# Designing a minibinder against a CarD-like protein from Chloroflexota

Target sequence: MEFKTGDWVVHCVHGLGQVQALEERVMDKRSVLYYAVQLADLTIWVPANEDGKNRLRRPTDETGFQELLATLAKPAEPLPADRRQRSLQLLDLMKDGSSESLCRVVRDLRAYRQTRTWNEYDHELLRRAQKLLVGEWSFIRSLSLVEAEAELNGSLAPRMG

Starting binder, 74 residues: NSEEEEEELEELGEFAKEFLNSYLKENGIDKFSVKEIMVSDDGRYLTIVIRKNPSATEEEHEELFPIFLAALRR

This is the structural model for those sequences.
Amino acid sequence: MEFKTGDWVVHCVHGLGQVQALEERVMDKRSVLYYAVQLADLTIWVPANEDGKNRLRRPTDETGFQELLATLAKPAEPLPADRRQRSLQLLDLMKDGSSESLCRVVRDLRAYRQTRTWNEYDHELLRRAQKLLVGEWSFIRSLSLVEAEAELNGSLAPRMG
Amino acid sequence: NSEEEEEELEELGEFAKEFLNSYLKENGIDKFSVKEIMVSDDGRYLTIVIRKNPSATEEEHEELFPIFLAALRR
């Protein structure tokens, strides 16, 4: 997938940004193209090759957003009680980084938070996934971050007694 | 195995981040800081994330990347 100046993109770790430039850099006698992606207070230089492009995606479109709403509305799927298994499963979804994967992480960890095996690692993973998803949600819906977070929360499956 | 290789790449990225931030401090460059460096799976490419002070000029920003690459090659 190739991007151009002006394109909005989502970085799998840092979230929503906009391509400001495609810059050629000479490294060790060879030329490497880089995307210069601008976030609010961050600039990310991402190599325009297969590895760098795997860290970037386009924002979810309207059709995809409707699928995200459907995913959030479904009952949460159980997560392994074993700490290692749970972490590996969730990290795979975070590496995938699609908005669908992020929705599954948020949905399932929110439900898991009620269990006695919830730990600091789960908390941090939820925080990361929610931040990324809310940021993209804010963009898709043209909402403030507070409004986007409220809308996301309202889209999750109903309270489980 | 690939899990150990991924941890090694992450550690390398953290080392490079600390190195570049120390380099910036030693050279009196205070309008930028390195937030993260991510090393490609083959170890040949870097993704560089910087935080920029709003007062930094476009010229200062453009000069930073080549300096980082040269410093890291040592």

The target is a CarD-like/TRCF RNAP-interacting domain-containing protein, possibly just one domain of it. The site centres on the target strand carrying Thr43, Ile44 and Trp45, which pairs backbone to backbone with the binder's strand 2. The binder's strand 1 lies by target His14, and its helix 2 covers target Tyr34 and Trp45.

All structures and outcomes here are model predictions, and none comes from an experiment. Each mutant adds edits to the running best, initially the starting binder.

## The binder's strands and helix 2

The first mutant combines p.Val39Tyr, p.Ile50Asn and p.Arg51Lys. Val39, in strand 1, has no lasting contact. In strand 2, Ile50 pairs with target Thr43 and leans on target Trp45, while Arg51 forms a salt bridge with target Asp41. The modelled interaction gets far weaker, and no reliable pose emerges. A polar residue against tryptophan is a plausible cause, though any of the edits could contribute.

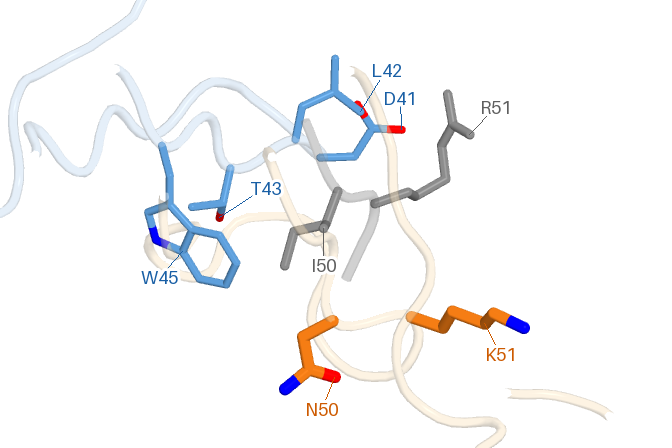
Edits p.Ile50Asn and p.Arg51Lys, overlaid on the earlier pose, with old side chains gray, new ones orange and target Asp41, Leu42, Thr43 and Trp45 blue. Here and below, any dashes link polar atoms that lie close in one sampled model; the description keeps to bonds found in a majority of the models.

In helix 2, p.Phe65Leu replaces a ring resting on target Arg25, Tyr34 and Trp45, and p.Arg73His replaces the salt-bridge partner of target Asp28. The predicted effect is neutral. Leu65 still reaches both aromatics, and His73 only grazes the aspartate, suggesting that this bridge is dispensable.

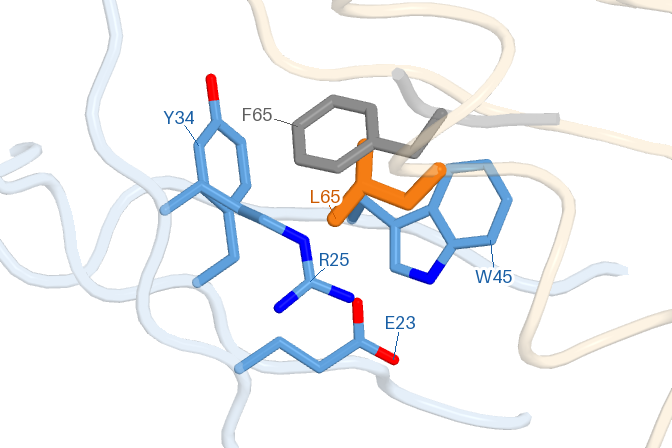
Edit p.Phe65Leu with target Glu23, Arg25, Tyr34 and Trp45.

Next come p.Lys35His, p.Val39Asp and p.Ser40Asp. Strand 1's Lys35 lies against target His14 and Leu42, while Val39 and the loop residue Ser40 have no persistent partners. This mutant is inferior by the score. His35 loses target His14, although Asp40 gains a salt bridge to target Arg55. Lost packing or crowded negative charges may outweigh that gain.

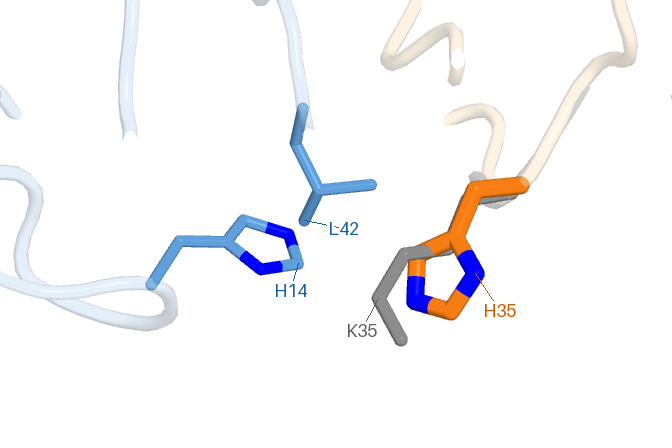
Edit p.Lys35His with target His14 and Leu42.

## Around target Tyr34

The single edit p.Leu46Phe changes a strand 2 residue whose backbone hydrogen-bonds to target Tyr34. The modelled interaction gets stronger, making this the running best. The bond persists, and elsewhere binder Met38 reaches target Asn54 and binder Leu69 reaches target Arg25. Phe46 gains no contact itself, so the ring may help indirectly, by settling the binder's packing.

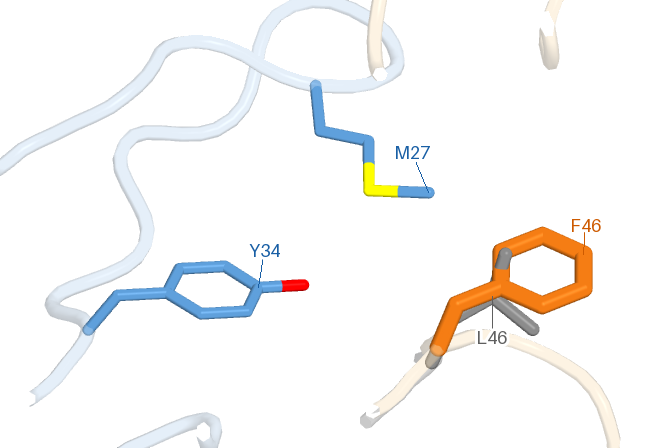
Edit p.Leu46Phe with target Met27 and Tyr34.

Another mutant pairs p.Met38Phe with p.Phe65Leu. Met38, in strand 1, touches target His11 and Asn54, and Phe65 sits on target Arg25, Tyr34 and Trp45. By the score, little changes. Phe38 meets target His11, Val13 and Arg55, while Leu65 keeps both aromatics. Each position seems to accept another sizeable hydrophobic residue.

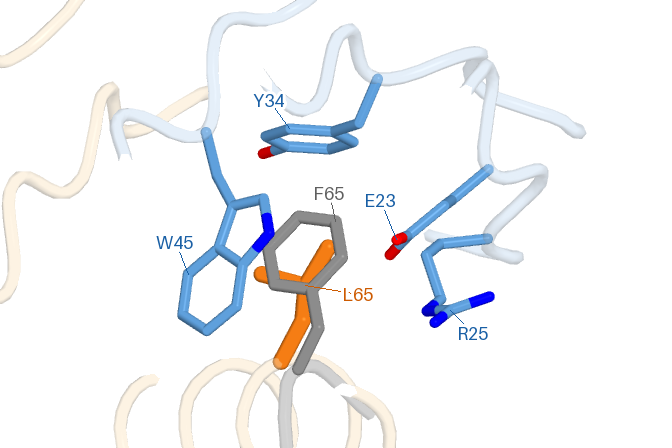
Edit p.Phe65Leu with target Glu23, Arg25, Tyr34 and Trp45.

With p.Phe46Leu and p.Asn53Asp, leucine returns to the position bonded to target Tyr34, and a loop residue with no regular partner becomes acidic. The predicted effect is negative. The backbone bond survives and Asp53 finds no partner, but binder Met38 leaves target Asn54. This fits the earlier benefit of phenylalanine, although Asp53 may share the blame.

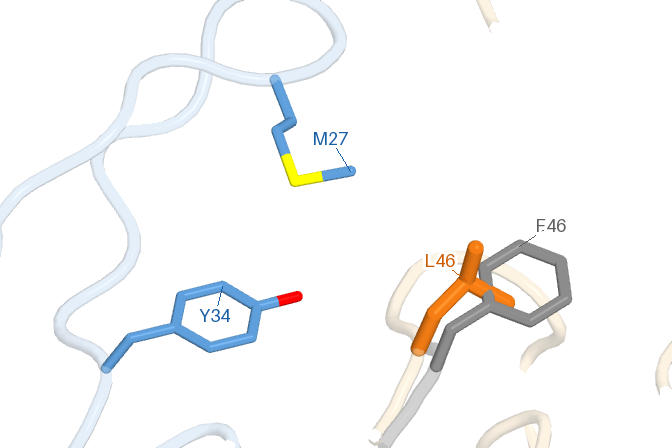
Edit p.Phe46Leu with target Met27 and Tyr34.

Now take p.Asp41Asn, p.Phe46Trp and p.Arg73His. The binder's loop residue Asp41 has no stable contact, Phe46 bonds to target Tyr34, and Arg73 pairs with target Asp28. The modelled interaction holds level, so Phe46 stays. Trp46 keeps the backbone bond, Asn41 remains unengaged, and His73 rests on target Met27. Either aromatic appears acceptable at position 46.

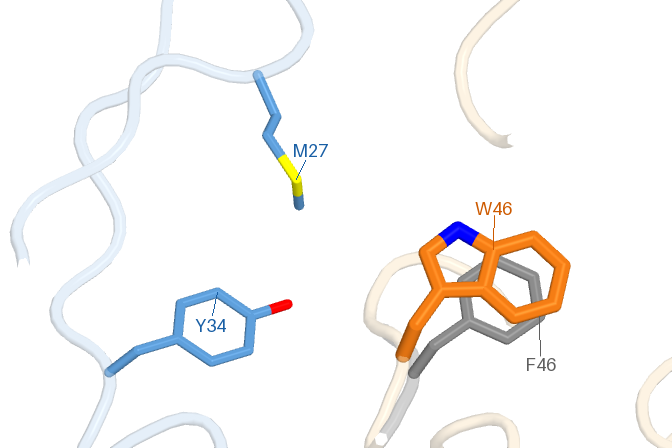
Edit p.Phe46Trp with target Met27 and Tyr34.

## Along target Asp41 to Trp45

Edits p.Val49Asn, p.Ile50Val and p.Leu69Ile arrive together. Val49 nestles among target His14, Leu42 and Ile44, Ile50 covers target Thr43 and Trp45, and helix 2's Leu69 touches target Arg25. The mutant is far inferior by the score and cannot be placed with confidence. Burying an amide in the largely hydrophobic patch around position 49 could be costly, but that edit is not isolated.

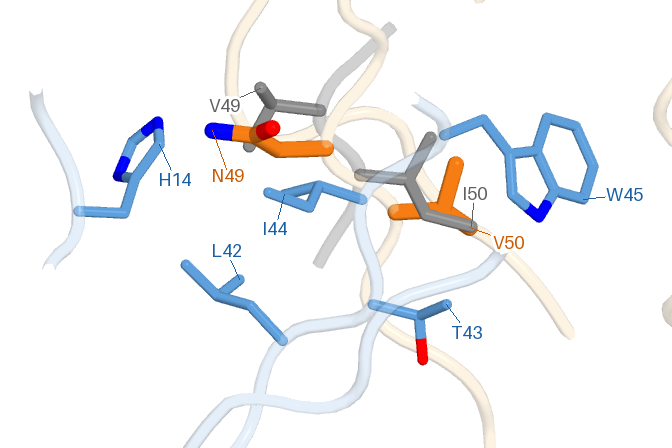
Edits p.Val49Asn and p.Ile50Val with target His14, Leu42, Thr43, Ile44 and Trp45.

Also in strand 2 are p.Ile48Val and p.Arg51Asn. Ile48 pairs with target Trp45 and presses against it, while Arg51 bridges to target Asp41 and touches target Leu42. Here the modelled interaction weakens. Val48 retains its contacts, but Asn51 hardly reaches either partner, making the lost charge pair the likelier explanation.

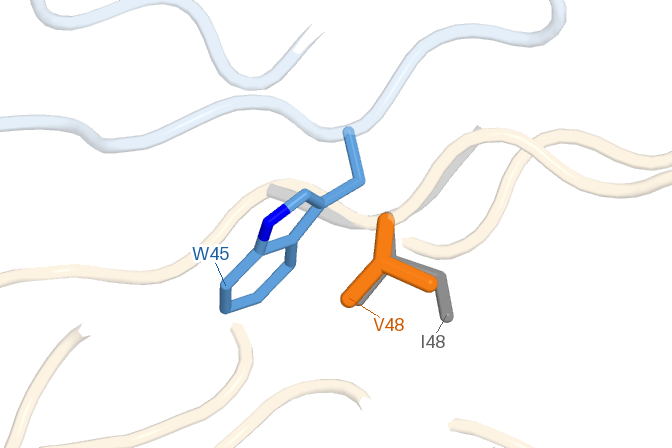
Edit p.Ile48Val with target Trp45.

The following mutant carries p.Lys52Arg and p.His61Ala. Lys52, ending strand 2, only brushes target Gln38, Asp41 and Thr43. Helix 2's His61 hydrogen-bonds to target Thr43 and touches target Trp45. The predicted effect is positive, and both edits join the running best. Arg52 hydrogen-bonds to target Gln38 and Thr43 and to the backbone from target Leu39 to Leu42, while Ala61 makes little contact. Arginine offers more hydrogen-bond donors than lysine, and alanine may give it room, so the credit cannot be divided.

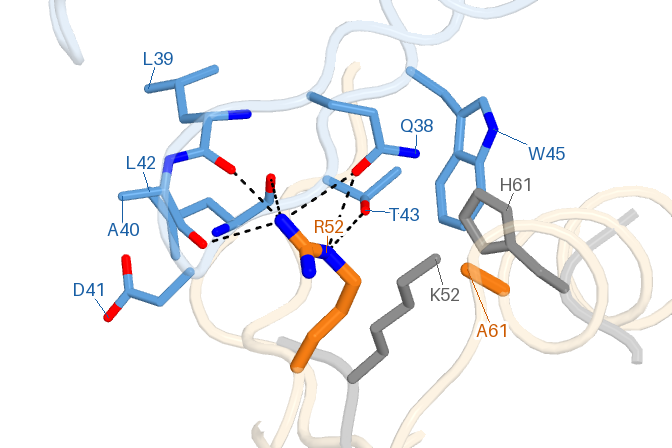
Edits p.Lys52Arg and p.His61Ala with target Gln38 through Thr43 and Trp45.

## Helix 2 and the middle of strand 2

At the end of helix 2, p.Arg73Lys swaps a residue that now just skims target Met27. The predicted effect is negligible. Lys73 holds no lasting contact, as suits a peripheral position.

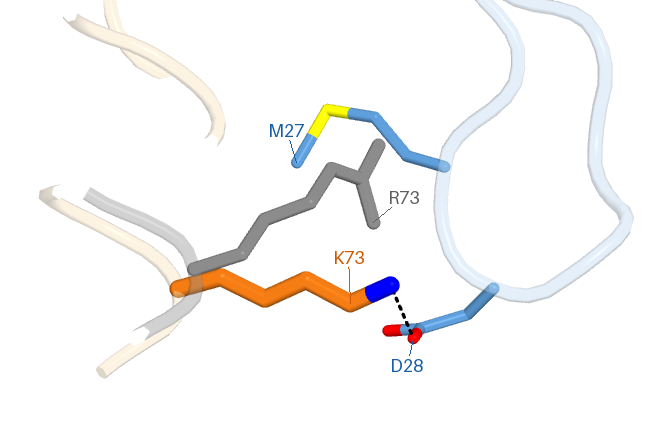
Edit p.Arg73Lys with target Met27 and Asp28.

In the same helix, p.Glu58Gln and p.Phe65Leu alter residues resting on target Gln38 and on target Tyr34 and Trp45, respectively. By the score, the result is inferior. Gln58 drifts toward target Gln20 and Ala21, Leu65 keeps the aromatics, and binder Arg52 loses its bonds to target Leu39 and Ala40. Since Leu65 is tolerated in earlier mutants, the cost may come from Gln58 or from the combination.

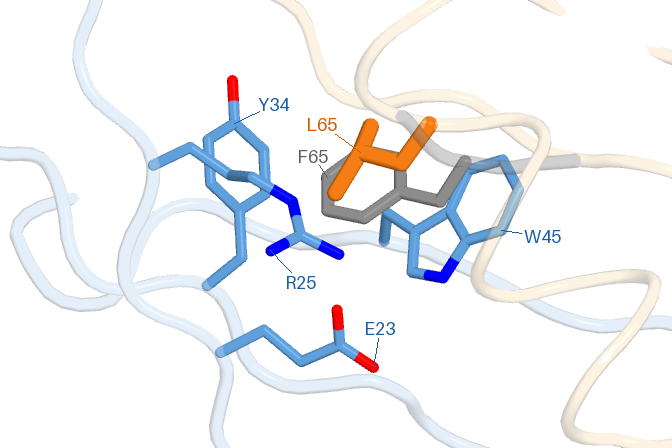
Edit p.Phe65Leu with target Glu23, Arg25, Tyr34 and Trp45.

A further mutant couples p.Glu58Gln with p.Ile50Val, changing the neighbour of target Gln38 and the residue covering target Thr43 and Trp45. The modelled interaction is essentially unchanged. Val50 keeps the backbone pairing and the tryptophan contact, and Gln58 touches target Gln20. Neither edit looks very harmful, which hints that the preceding loss depends on the combination.

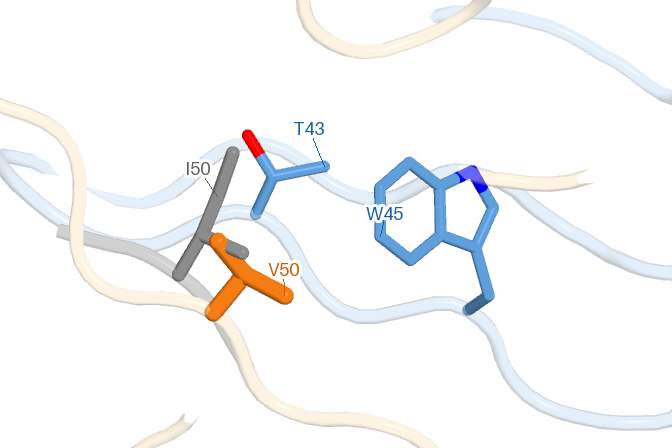
Edit p.Ile50Val with target Thr43 and Trp45.

On its own, p.Ile50Ala trims that same side chain over target Thr43 and Trp45. The predicted effect is negative. Ala50 still pairs with the strand and touches the tryptophan, but binder Arg52 loses some of its bonds. A methyl group probably fills too little of the space that isoleucine or valine occupies.

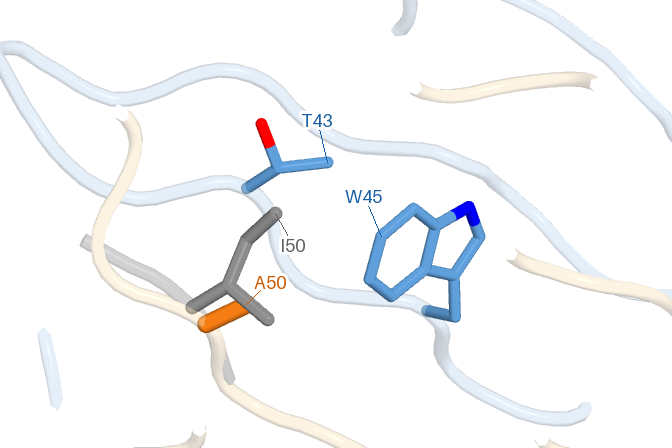
Edit p.Ile50Ala with target Thr43 and Trp45.

Then p.Val49Thr and p.Ile50Gln change the residues facing target His14, Leu42 and Ile44 and target Thr43 and Trp45, respectively. The modelled interaction gets weaker. Thr49 gains a hydrogen bond to target His14 but loses target Ile44, and Gln50 loses target Trp45. The new bond apparently fails to repay the lost hydrophobic packing.

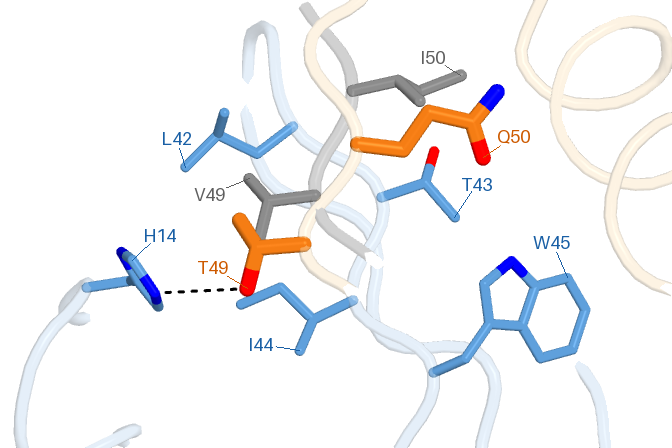
Edits p.Val49Thr and p.Ile50Gln with target His14, Leu42, Thr43, Ile44 and Trp45.

## The loop before strand 2 and the helix 2 face

One mutant brings together p.Arg44Lys, p.Pro66Ala and p.Arg73Asn. The loop's Arg44 currently forms a salt bridge with target Asp28, while in helix 2 Pro66 grazes target Arg25 and Arg73 grazes target Met27. It is superior by the score and becomes the running best. The contacts do not explain why: Lys44 sits near the like-charged target Arg30, Ala66 and Asn73 touch little, and binder Arg52 sheds some bonds. Removing a proline may steady the helix, bringing binder Ala61 onto target Trp45 and Leu69 onto target Met27.

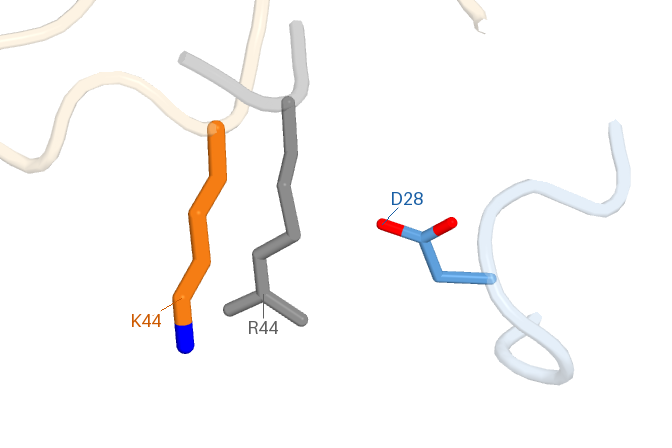
Edit p.Arg44Lys with target Asp28.

Edits p.Tyr45Leu and p.Ala61Asp change a loop residue lying on target Val32 and Pro47 and a helix residue touching target Trp45. The modelled interaction strengthens, and both are kept. Leu45 rests on target Pro47, Asn49 and Glu50, Asp61 stays on the tryptophan, and binder Asp41 gains a salt bridge to target Lys53. The loop may sit better with leucine, though neither edit is tested alone.

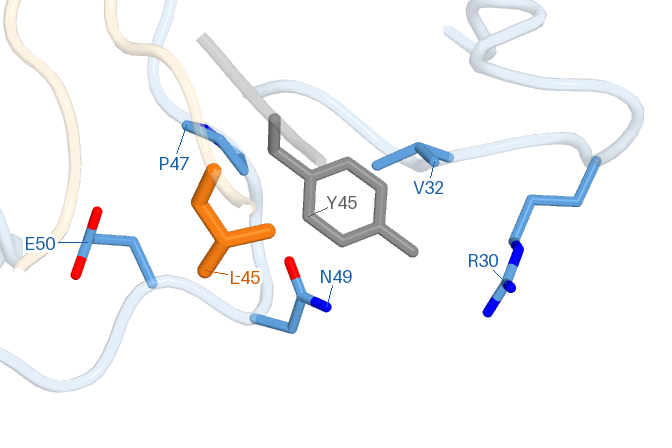
Edit p.Tyr45Leu with target Arg30, Val32, Pro47, Asn49 and Glu50.

## The whole interface

That mutant is the overall best, far superior to the start by the score, with a confidently predicted interface. Relative to the start it carries p.Arg44Lys, p.Tyr45Leu, p.Leu46Phe, p.Lys52Arg, p.His61Asp, p.Pro66Ala and p.Arg73Asn.

Final sequence: NSEEEEEELEELGEFAKEFLNSYLKENGIDKFSVKEIMVSDDGKLFTIVIRRNPSATEEEDEELFAIFLAALNR

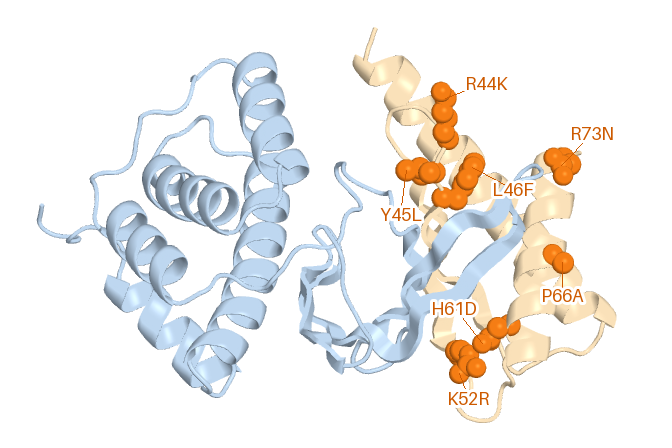
The final complex, with the target pale blue, the binder pale orange and side chains that differ from the start as orange spheres.

The predictions favor a binder strand paired with target Thr43 and Trp45 and lined with hydrophobic side chains: Ile48 on target Trp45, Val49 among target His14, Leu42 and Ile44, and isoleucine or valine at position 50. They favor an aromatic at binder position 46, Arg51 opposite target Asp41, and a sizeable hydrophobe at position 65, preferably phenylalanine, over target Tyr34 and Trp45. Binder Arg52, Leu45 and Ala66 belong to favorable combinations, without individual proof, while position 73 tolerates varied residues.

What the predictions disfavor is polar residues at binder positions 49 and 50, alanine at 50, and probably losing Arg51. An added salt bridge or hydrogen bond does not appear to make up for lost packing on this target.